# Fitting a nanobody to a lumazine-binding protein

How can a binder cover exposed hydrocarbon while also satisfying the polar groups around it? This site on a lumazine-binding protein from Micrococcales posed that problem, mixing leucine, valine and methionine side chains with glutamates and accessible backbone. Every structure and effect on binding described here came from computation, not from measurement.

Target sequence: MSEAAAVEAAVQQYVDGCKAADADAVRDAFDENSVMWGYLGPDYVTMTGAEFAANVVATAEPSGPEYSFEIHGITVTGDVAHAVLDERGFLGADFRNHFGLVKRDGAWRITSKVFTTV

Starting nanobody (VHH): QVQLVETGGGLVQAGGSLRLSCVASGGTFDINFLGWFRQAPGKERDFVAGIIGIINYTYYQDSVKGRFTISRDNAKNTVYLQMNSLKPEDTAVYYCKAFLTDLDGNKKKKKVWGRGTLVTVSS

Computed backbone of the complex, before any changes:
């Protein structure tokens, strides 16, 4: 598996967790020290990855059949990476997410999520 | 035990409005999510609108966006669904759902449903 494919797989775990409202899967996709910042509609929000998993994903309903996504914009430099996730039909809205990732102990994890509602 | 009771259903002509209320009572709890679902005859129960409590984020099924508004009154432990521009396809039993942490015991998380209120929209 190439490093780019491994980064994509880490983002795919986030996608699968959000789609299924599986908070444990989303929490495990994030680094333990992860933080996110972004715009939820017009509102600026910030929280840790763990807070997102526990307080947003865990309380949401699984996404419906209209949910769709695209992972792209993957760049890898050694043990750090960036990826873009476009998703539609999450929490009634569409989002573009910019992920920062690090590889630690053989696994890629999301350290940052900078996002906006589109 | 925590109970959810919906009120405000009834018969209304297409284009009309109704306001549903859901009151949570019976215990001490933190509410993590409040939402409305509906079940049309012969259909599965579908999500309509919700509030994720910690960030006070509201979101809607696409078919009701712009016509329905969810809101809450924390002092009254009540969630509302204002339904405007009603269509015959909005006819359903509307259910309130809460995802909450029960503070009267071991802080278990629970999903609680109301018993529903019927909304009929005539053409």
């Amino acid at each position: 598996m190439s490093e780019a494919a491994a980064v994509e797989a880490a983002v795919q775990q986030y996608v699968d967790g959000c789609k299924a409202a599986d908070a444990d899967a989303v929490r495990d996709a994030f680094d333990e020290n992860s933080v996110m910042w972004g715009y939820l509609g017009p509102d600026y929000v910030t929280m840790t990855g763990a807070e997102f998993a526990a307080n947003v994903v865990a309380t949401a309903e699984p996404s419906g059949p209209e949910y769709s996504f695209e992972i792209h914009g993957i760049t890898v430099t050694g043990d750090v990476a960036h990826a873009v996730l476009d998703e539609r039909g999450f929490l009634g809205a569409d989002f573009r997410n910019h992920f920062g990732l690090v590889k630690r102990d053989g696994a890629w994890r999301i350290t940052s999520k900078v996002f906006t509602t589109v | 035990q925590v109970q959810l009771v919906e009120t405000g259903g009834g018969l209304v002509q297409a284009g009309g409005s109704l306001r549903l209320s859901c009151v949570a009572s019976g215990g001490t709890f933190d509410i993590n999510f409040l939402g409305w679902f509906r079940q049309a005859p012969g259909k599965e129960r579908d999500f309509v609108a919700g509030i994720i409590g910690i960030i006070n984020y509201t979101y809607y099924q696409d078919s009701v966006k712009g016509r329905f508004t969810i809101s809450r009154d924390n002092a009254k432990n009540t969630v509302y669904l204002q339904m405007n521009s009603l269509k015959p396809e909005d006819t359903a039993v509307y259910y309130c759902k809460a995802f909450l942490t029960d503070l009267d015991g071991n802080k278990k998380k629970k999903k609680v449903w109301g018993r529903g209120t019927l909304v009929t929209v005539s053409s």

Numbering is sequential along each chain, and residues belong to the binder unless assigned to the target. In the starting model, CDR2 lay across the target's Leu40, Asn55, Val56 and Leu91, while Phe33 of CDR1 and Phe99 of CDR3 met the target's helical Thr59. From the framework, Phe37 and Lys97 engaged target Glu61, and Lys65 hydrogen-bonded to the backbone of target Gly92. Each mutant was made from, and compared with, the best design so far, called the reference.

## N32L/G53I

Asn32 in CDR1 grazed target Thr59, and Gly53 in CDR2 had no lasting contact. In predicted binding, the N32L/G53I mutant was improved, and it became the reference. Leu32 only brushed target Asn55 and Thr59, and Ile53 found no steady partner, but Ile55 now reached target Val45. The benefit may have come from adjusted loop shape, though neither edit was tested alone.

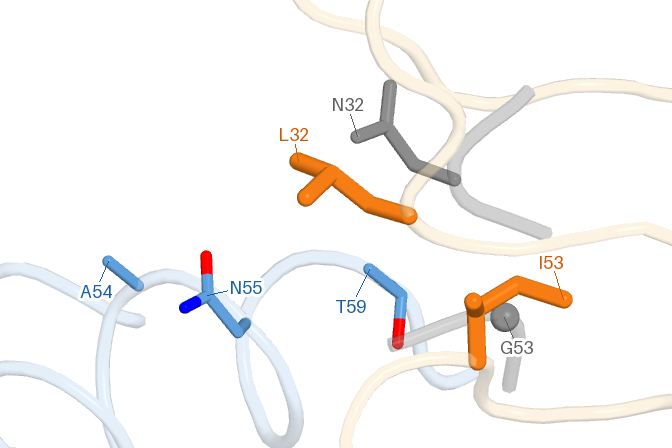
N32L/G53I beside target Ala54, Asn55 and Thr59, with old side chains gray, new ones orange and target residues blue. In every panel, a dashed line is a polar contact in that particular model; the text goes by what most predictions agree on, which may be fewer bonds.

## K109L

Lys109 in CDR3 hydrogen-bonded to the backbone of target Ala54. The prediction for K109L was a large setback. The mutant could not be placed reliably on the target. A leucine side chain cannot donate a hydrogen bond, which offered a plausible but unconfirmed explanation.

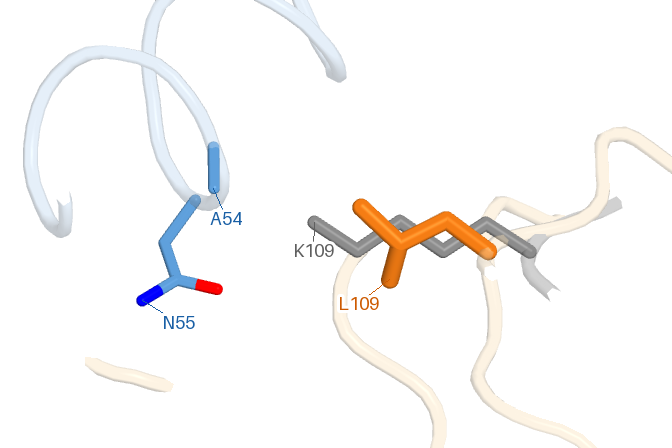
K109L beside target Ala54 and Asn55.

## I54F

Ile54 in CDR2 rested against the target's helical Asn55. Relative to the reference, I54F greatly strengthened the modelled association, and it was carried forward. Phe54 kept that contact and extended to target Met47 and Glu51. Its longer, flat side chain probably bridged strand and helix, covering the methionine and the carbon portions of the polar residues.

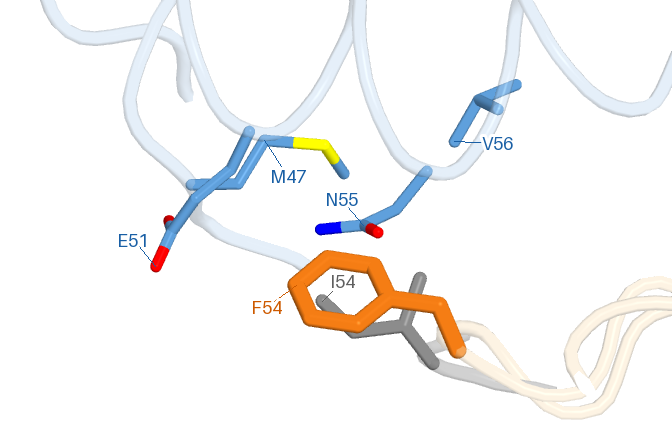
I54F with target Met47, Glu51, Asn55 and Val56.

## F54Y/Y57N

Phe54 touched target Met47, Glu51 and Asn55, while Tyr57, also in CDR2, lay against target Leu40 and Leu91 and hydrogen-bonded to the latter's backbone. With F54Y/Y57N, predicted affinity fell far below the reference. Tyr54 lost target Glu51, and Asn57 kept the hydrogen bond but no longer covered target Leu91. Lys65 also lost its backbone bond. Reduced nonpolar burial may have outweighed new contacts elsewhere.

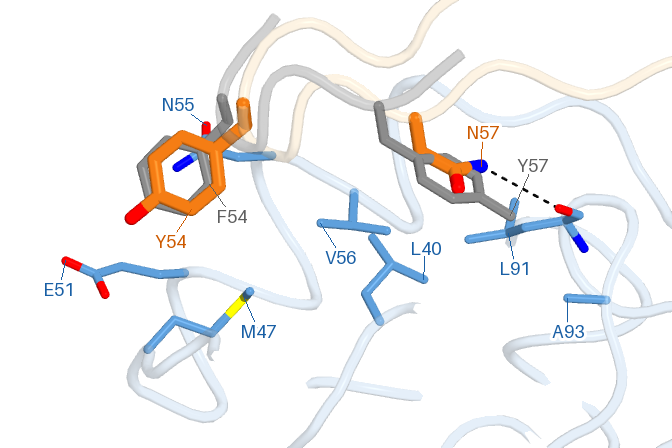
F54Y/Y57N among target Leu40, Met47, Glu51, Asn55 and Leu91.

## F54I/F99V

Phe54 spanned the target's strand and helix, and Phe99 leaned on target Ala58 and Thr59. In computed binding, the F54I/F99V mutant was impaired. Ile54 retained only target Asn55, and Val99 scarcely reached target Thr59. Undoing I54F was probably enough to explain the decline, leaving the effect of F99V unresolved.

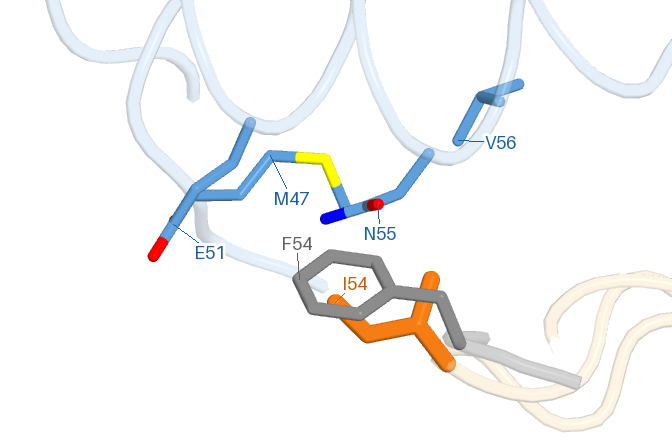
F54I with target Met47, Glu51, Asn55 and Val56.

## F33Y/F54V

Phe33 sat against target Thr59, and Phe54 against target Met47, Glu51 and Asn55. F33Y/F54V amounted to a major predicted setback. No dependable binding geometry emerged. Valine presumably lacked the reach of phenylalanine, but any cost of the added hydroxyl at position 33 could not be separated out.

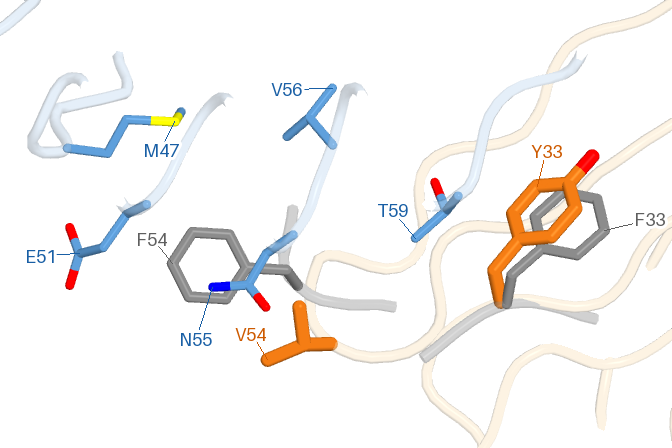
F33Y/F54V laid onto the reference's pose, near target Met47, Glu51, Asn55, Val56 and Thr59.

## F54L/K97Y

Phe54 covered the patch around target Met47, while Lys97, at the base of CDR3, formed a salt bridge with target Glu61. Compared with the reference, F54L/K97Y greatly weakened the predicted association. The binder's placement became uncertain. Tyrosine cannot supply a positive charge and leucine has no aromatic face, so either loss could have mattered.

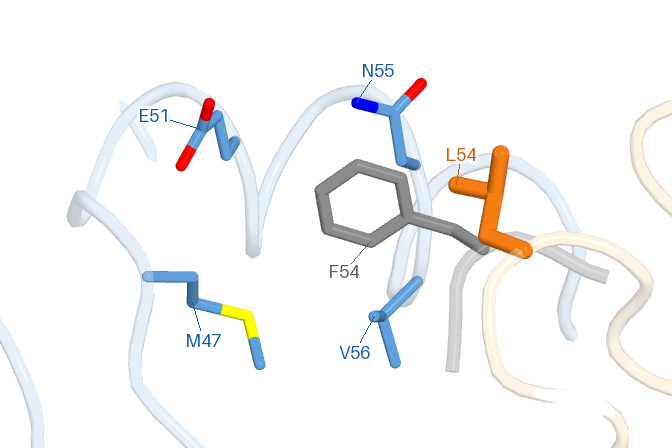
F54L laid onto the reference's pose, near target Met47, Glu51, Asn55 and Val56.

## Y59K

Tyr59 in CDR2 lay against Leu91 in a target loop. With Y59K, expected affinity dropped far below the reference. Lys59 still touched that leucine, but Ile52 no longer did, and Lys65 lost its bond to target Gly92. The rigid ring probably supported neighbouring contacts in a way that a flexible, charged chain could not.

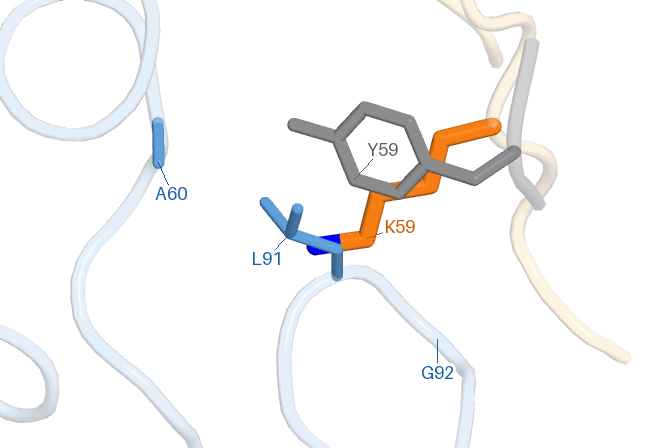
Y59K beside target Ala60, Leu91 and Gly92.

## I55L/Y59D

Ile55 in CDR2 contacted target Leu40 and Val56, and Tyr59 met target Leu91. In modelled binding, the I55L/Y59D mutant was severely impaired. Leu55 kept only target Val56, Asp59 stayed against target Leu91, and Ile52 lost its hold on both. A carboxylate beside leucine was likely costly to strip of water, although the altered branching at position 55 may have contributed.

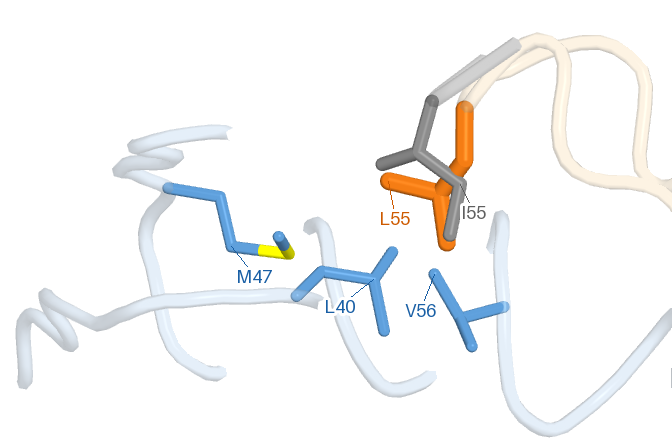
I55L with target Leu40, Met47 and Val56.

## L32I

Leu32 made only glancing contact with target Asn55 and Thr59. The prediction for L32I was a roughly neutral change, so leucine stayed. Ile32 settled more closely against target Asn55, suggesting that this peripheral position could accommodate either isomer.

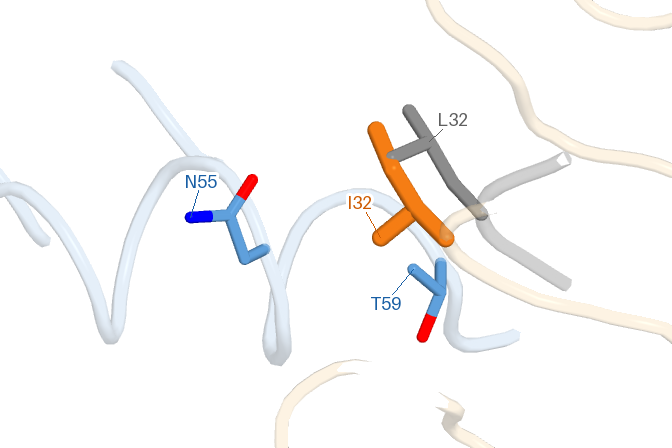
L32I beside target Asn55 and Thr59.

## I52F/Y59Q

Ile52 in CDR2 touched target Val56 and shared target Leu91 with Tyr59. Relative to the reference, I52F/Y59Q weakened the computed association. Both new residues still met that leucine, but Phe52 exchanged target Val56 for target Thr59 and Ala60, and Lys65 lost its hydrogen bond. Contacts appeared elsewhere too, perhaps reflecting a shifted interface that fitted less well.

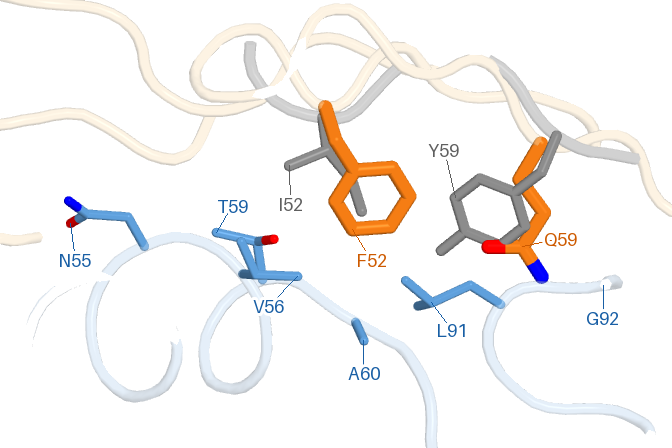
I52F/Y59Q among target Val56, Thr59, Ala60, Leu91 and Gly92.

## I55V/F99V

Ile55 rested on target Leu40 and Val56, and Phe99 on target Ala58 and Thr59. With I55V/F99V, predicted affinity rose above the reference, and both edits were carried forward. Val55 retained only target Leu40, while Val99 just skimmed target Thr59. These diminished contacts did not explain the gain, and neither edit could be credited alone.

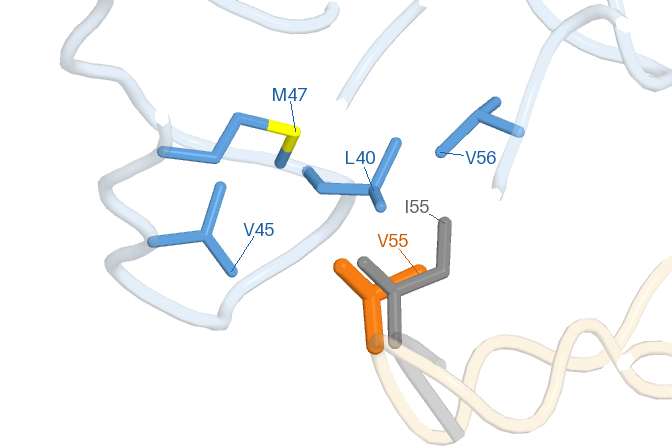
I55V with target Leu40, Val45, Met47 and Val56.

## F54W/Y57V

Phe54 met target Met47, Glu51 and Asn55, and Tyr57 engaged target Leu40 and Leu91. In predicted binding, the F54W/Y57V mutant was greatly impaired. Trp54, despite its size, lost the methionine. Val57 gave up both packing and hydrogen bonding with target Leu91, and Lys65 released target Gly92. A poorer fit at either position could have been responsible.

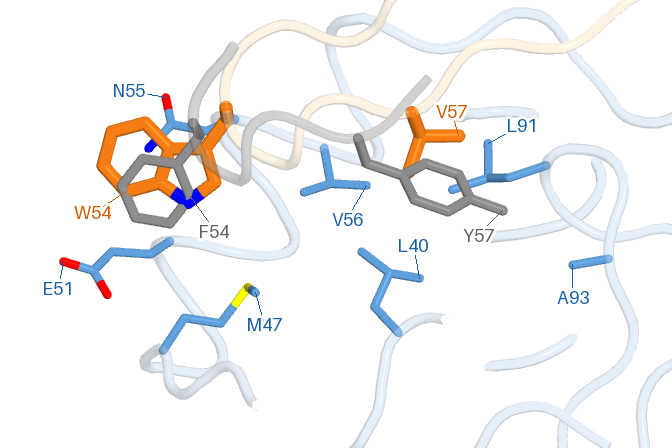
F54W/Y57V among target Leu40, Met47, Glu51, Asn55 and Leu91.

## F33Q/K111V

Phe33 pressed against target Thr59, while Lys111 in CDR3 grazed target Ala58. F33Q/K111V was a large computed setback. Gln33 kept the threonine contact and added a hydrogen bond to its backbone, whereas Val111 had no steady partner. The new bond may not have repaid the loss of a ring, or of a positive charge near an acidic target.

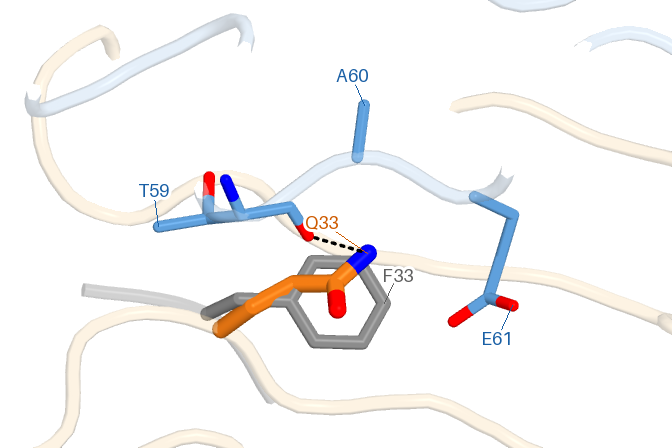
F33Q beside target Thr59, Ala60 and Glu61.

## F33W/V99F

Phe33 covered target Thr59, which Val99 hardly reached. Against the reference, F33W/V99F sharply weakened the modelled association. Both new rings contacted that threonine, so lost contacts did not account for the result. Crowding by the larger side chains was one possibility.

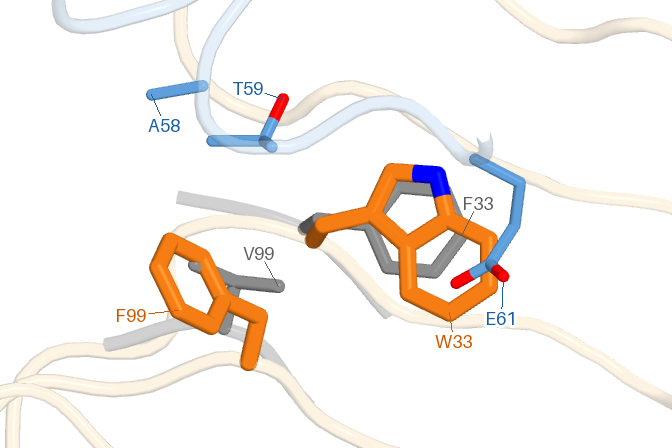
F33W/V99F beside target Ala58, Thr59 and Glu61.

## F33T/V55I

Phe33 lay on target Thr59, and Val55 on target Leu40. With F33T/V55I, expected affinity decreased relative to the reference. Thr33 kept its partner, and Ile55 regained target Val56. Threonine may have buried less surface than the ring, but this mutant also reversed part of an earlier improvement, leaving the cause ambiguous.

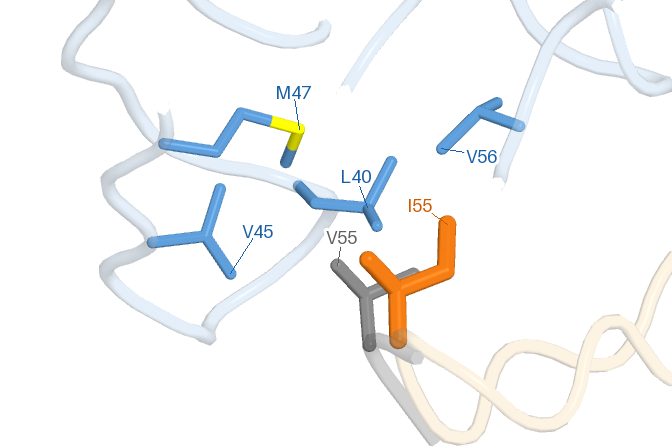
V55I with target Leu40, Val45, Met47 and Val56.

## F54N

Phe54 still spanned target Met47, Glu51 and Asn55. In computed binding, the F54N mutant was impaired. Asn54 merely brushed target Asn55, although Val55 picked up target Val45. As an isolated edit, this supported the inference that the phenyl ring covered surface that a short amide could not reach.

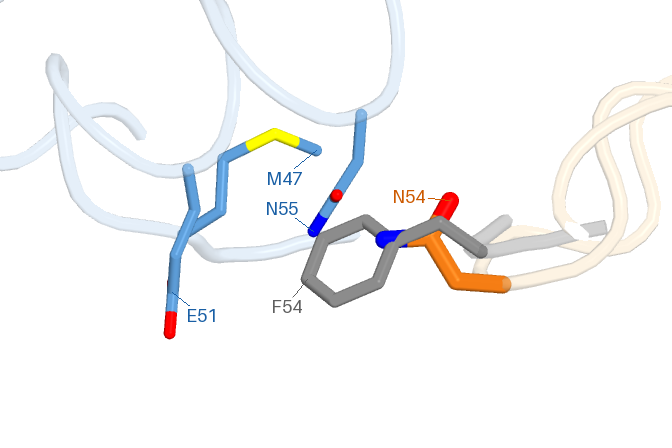
F54N with target Met47, Glu51 and Asn55.

## I52Y/K109D

Ile52 contacted target Val56 and Leu91, while Lys109 now lay only lightly against target Ala54 and Ala58. The prediction for I52Y/K109D was a severe setback. The model settled on no trustworthy arrangement. Tyrosine might have crowded the nonpolar patch, or aspartate might have been repelled by the acidic target.

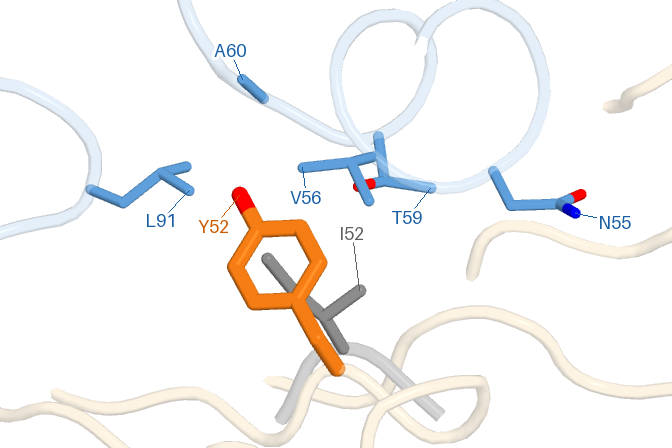
I52Y among target Asn55, Val56, Thr59, Ala60 and Leu91.

## N32L/G53I/I54F/I55V/F99V

The best design was the reference established by I55V/F99V. It was predicted to bind far better than the starting nanobody, and its interface was modelled with confidence.

Final sequence: QVQLVETGGGLVQAGGSLRLSCVASGGTFDILFLGWFRQAPGKERDFVAGIIIFVNYTYYQDSVKGRFTISRDNAKNTVYLQMNSLKPEDTAVYYCKAVLTDLDGNKKKKKVWGRGTLVTVSS

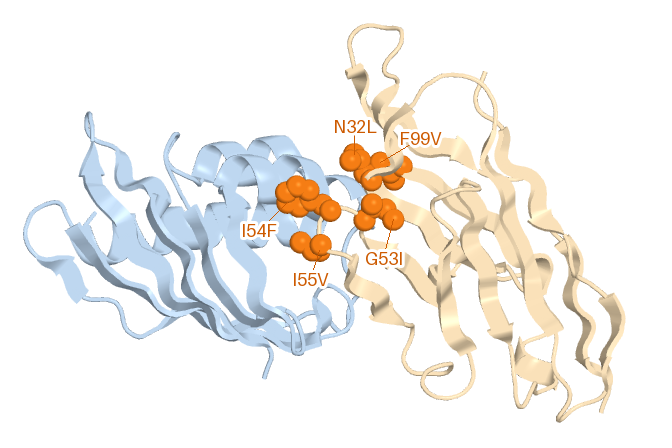
The whole final complex, with the target pale blue, the binder pale orange and side chains that differ from the start as orange spheres.

## What the target wanted from a binder

The predictions favored a largely nonpolar CDR2 of a particular shape. The clearest preference was phenylalanine at position 54, reaching target Met47, Glu51 and Asn55. Aliphatic Ile52 and Val55 covered target Val56, Leu91 and Leu40, while Tyr57 and Tyr59 set their rings against target Leu91. Beyond CDR2, Phe33 lay against target Thr59 and Phe37 against target Glu61. Polar anchors completed the interface: Tyr57 and Lys65 bonded to the backbone of target Leu91 and Gly92, respectively, and positively charged Lys97 paired with target Glu61.

Position 32 accepted leucine or isoleucine. Leu32 with Ile53, and Val55 with Val99, were supported only as pairs.

The predictions disfavored isoleucine or asparagine at position 54, lysine at 59 and leucine in place of Lys109. Every mutant that replaced Phe33, Ile52, Tyr57 or Lys97 also fared worse, although each carried another edit. Larger rings and extra contacts were no guarantee of improvement, and the models favored side chains sized to the nonpolar surface, with the surrounding hydrogen bonds and salt bridge left intact.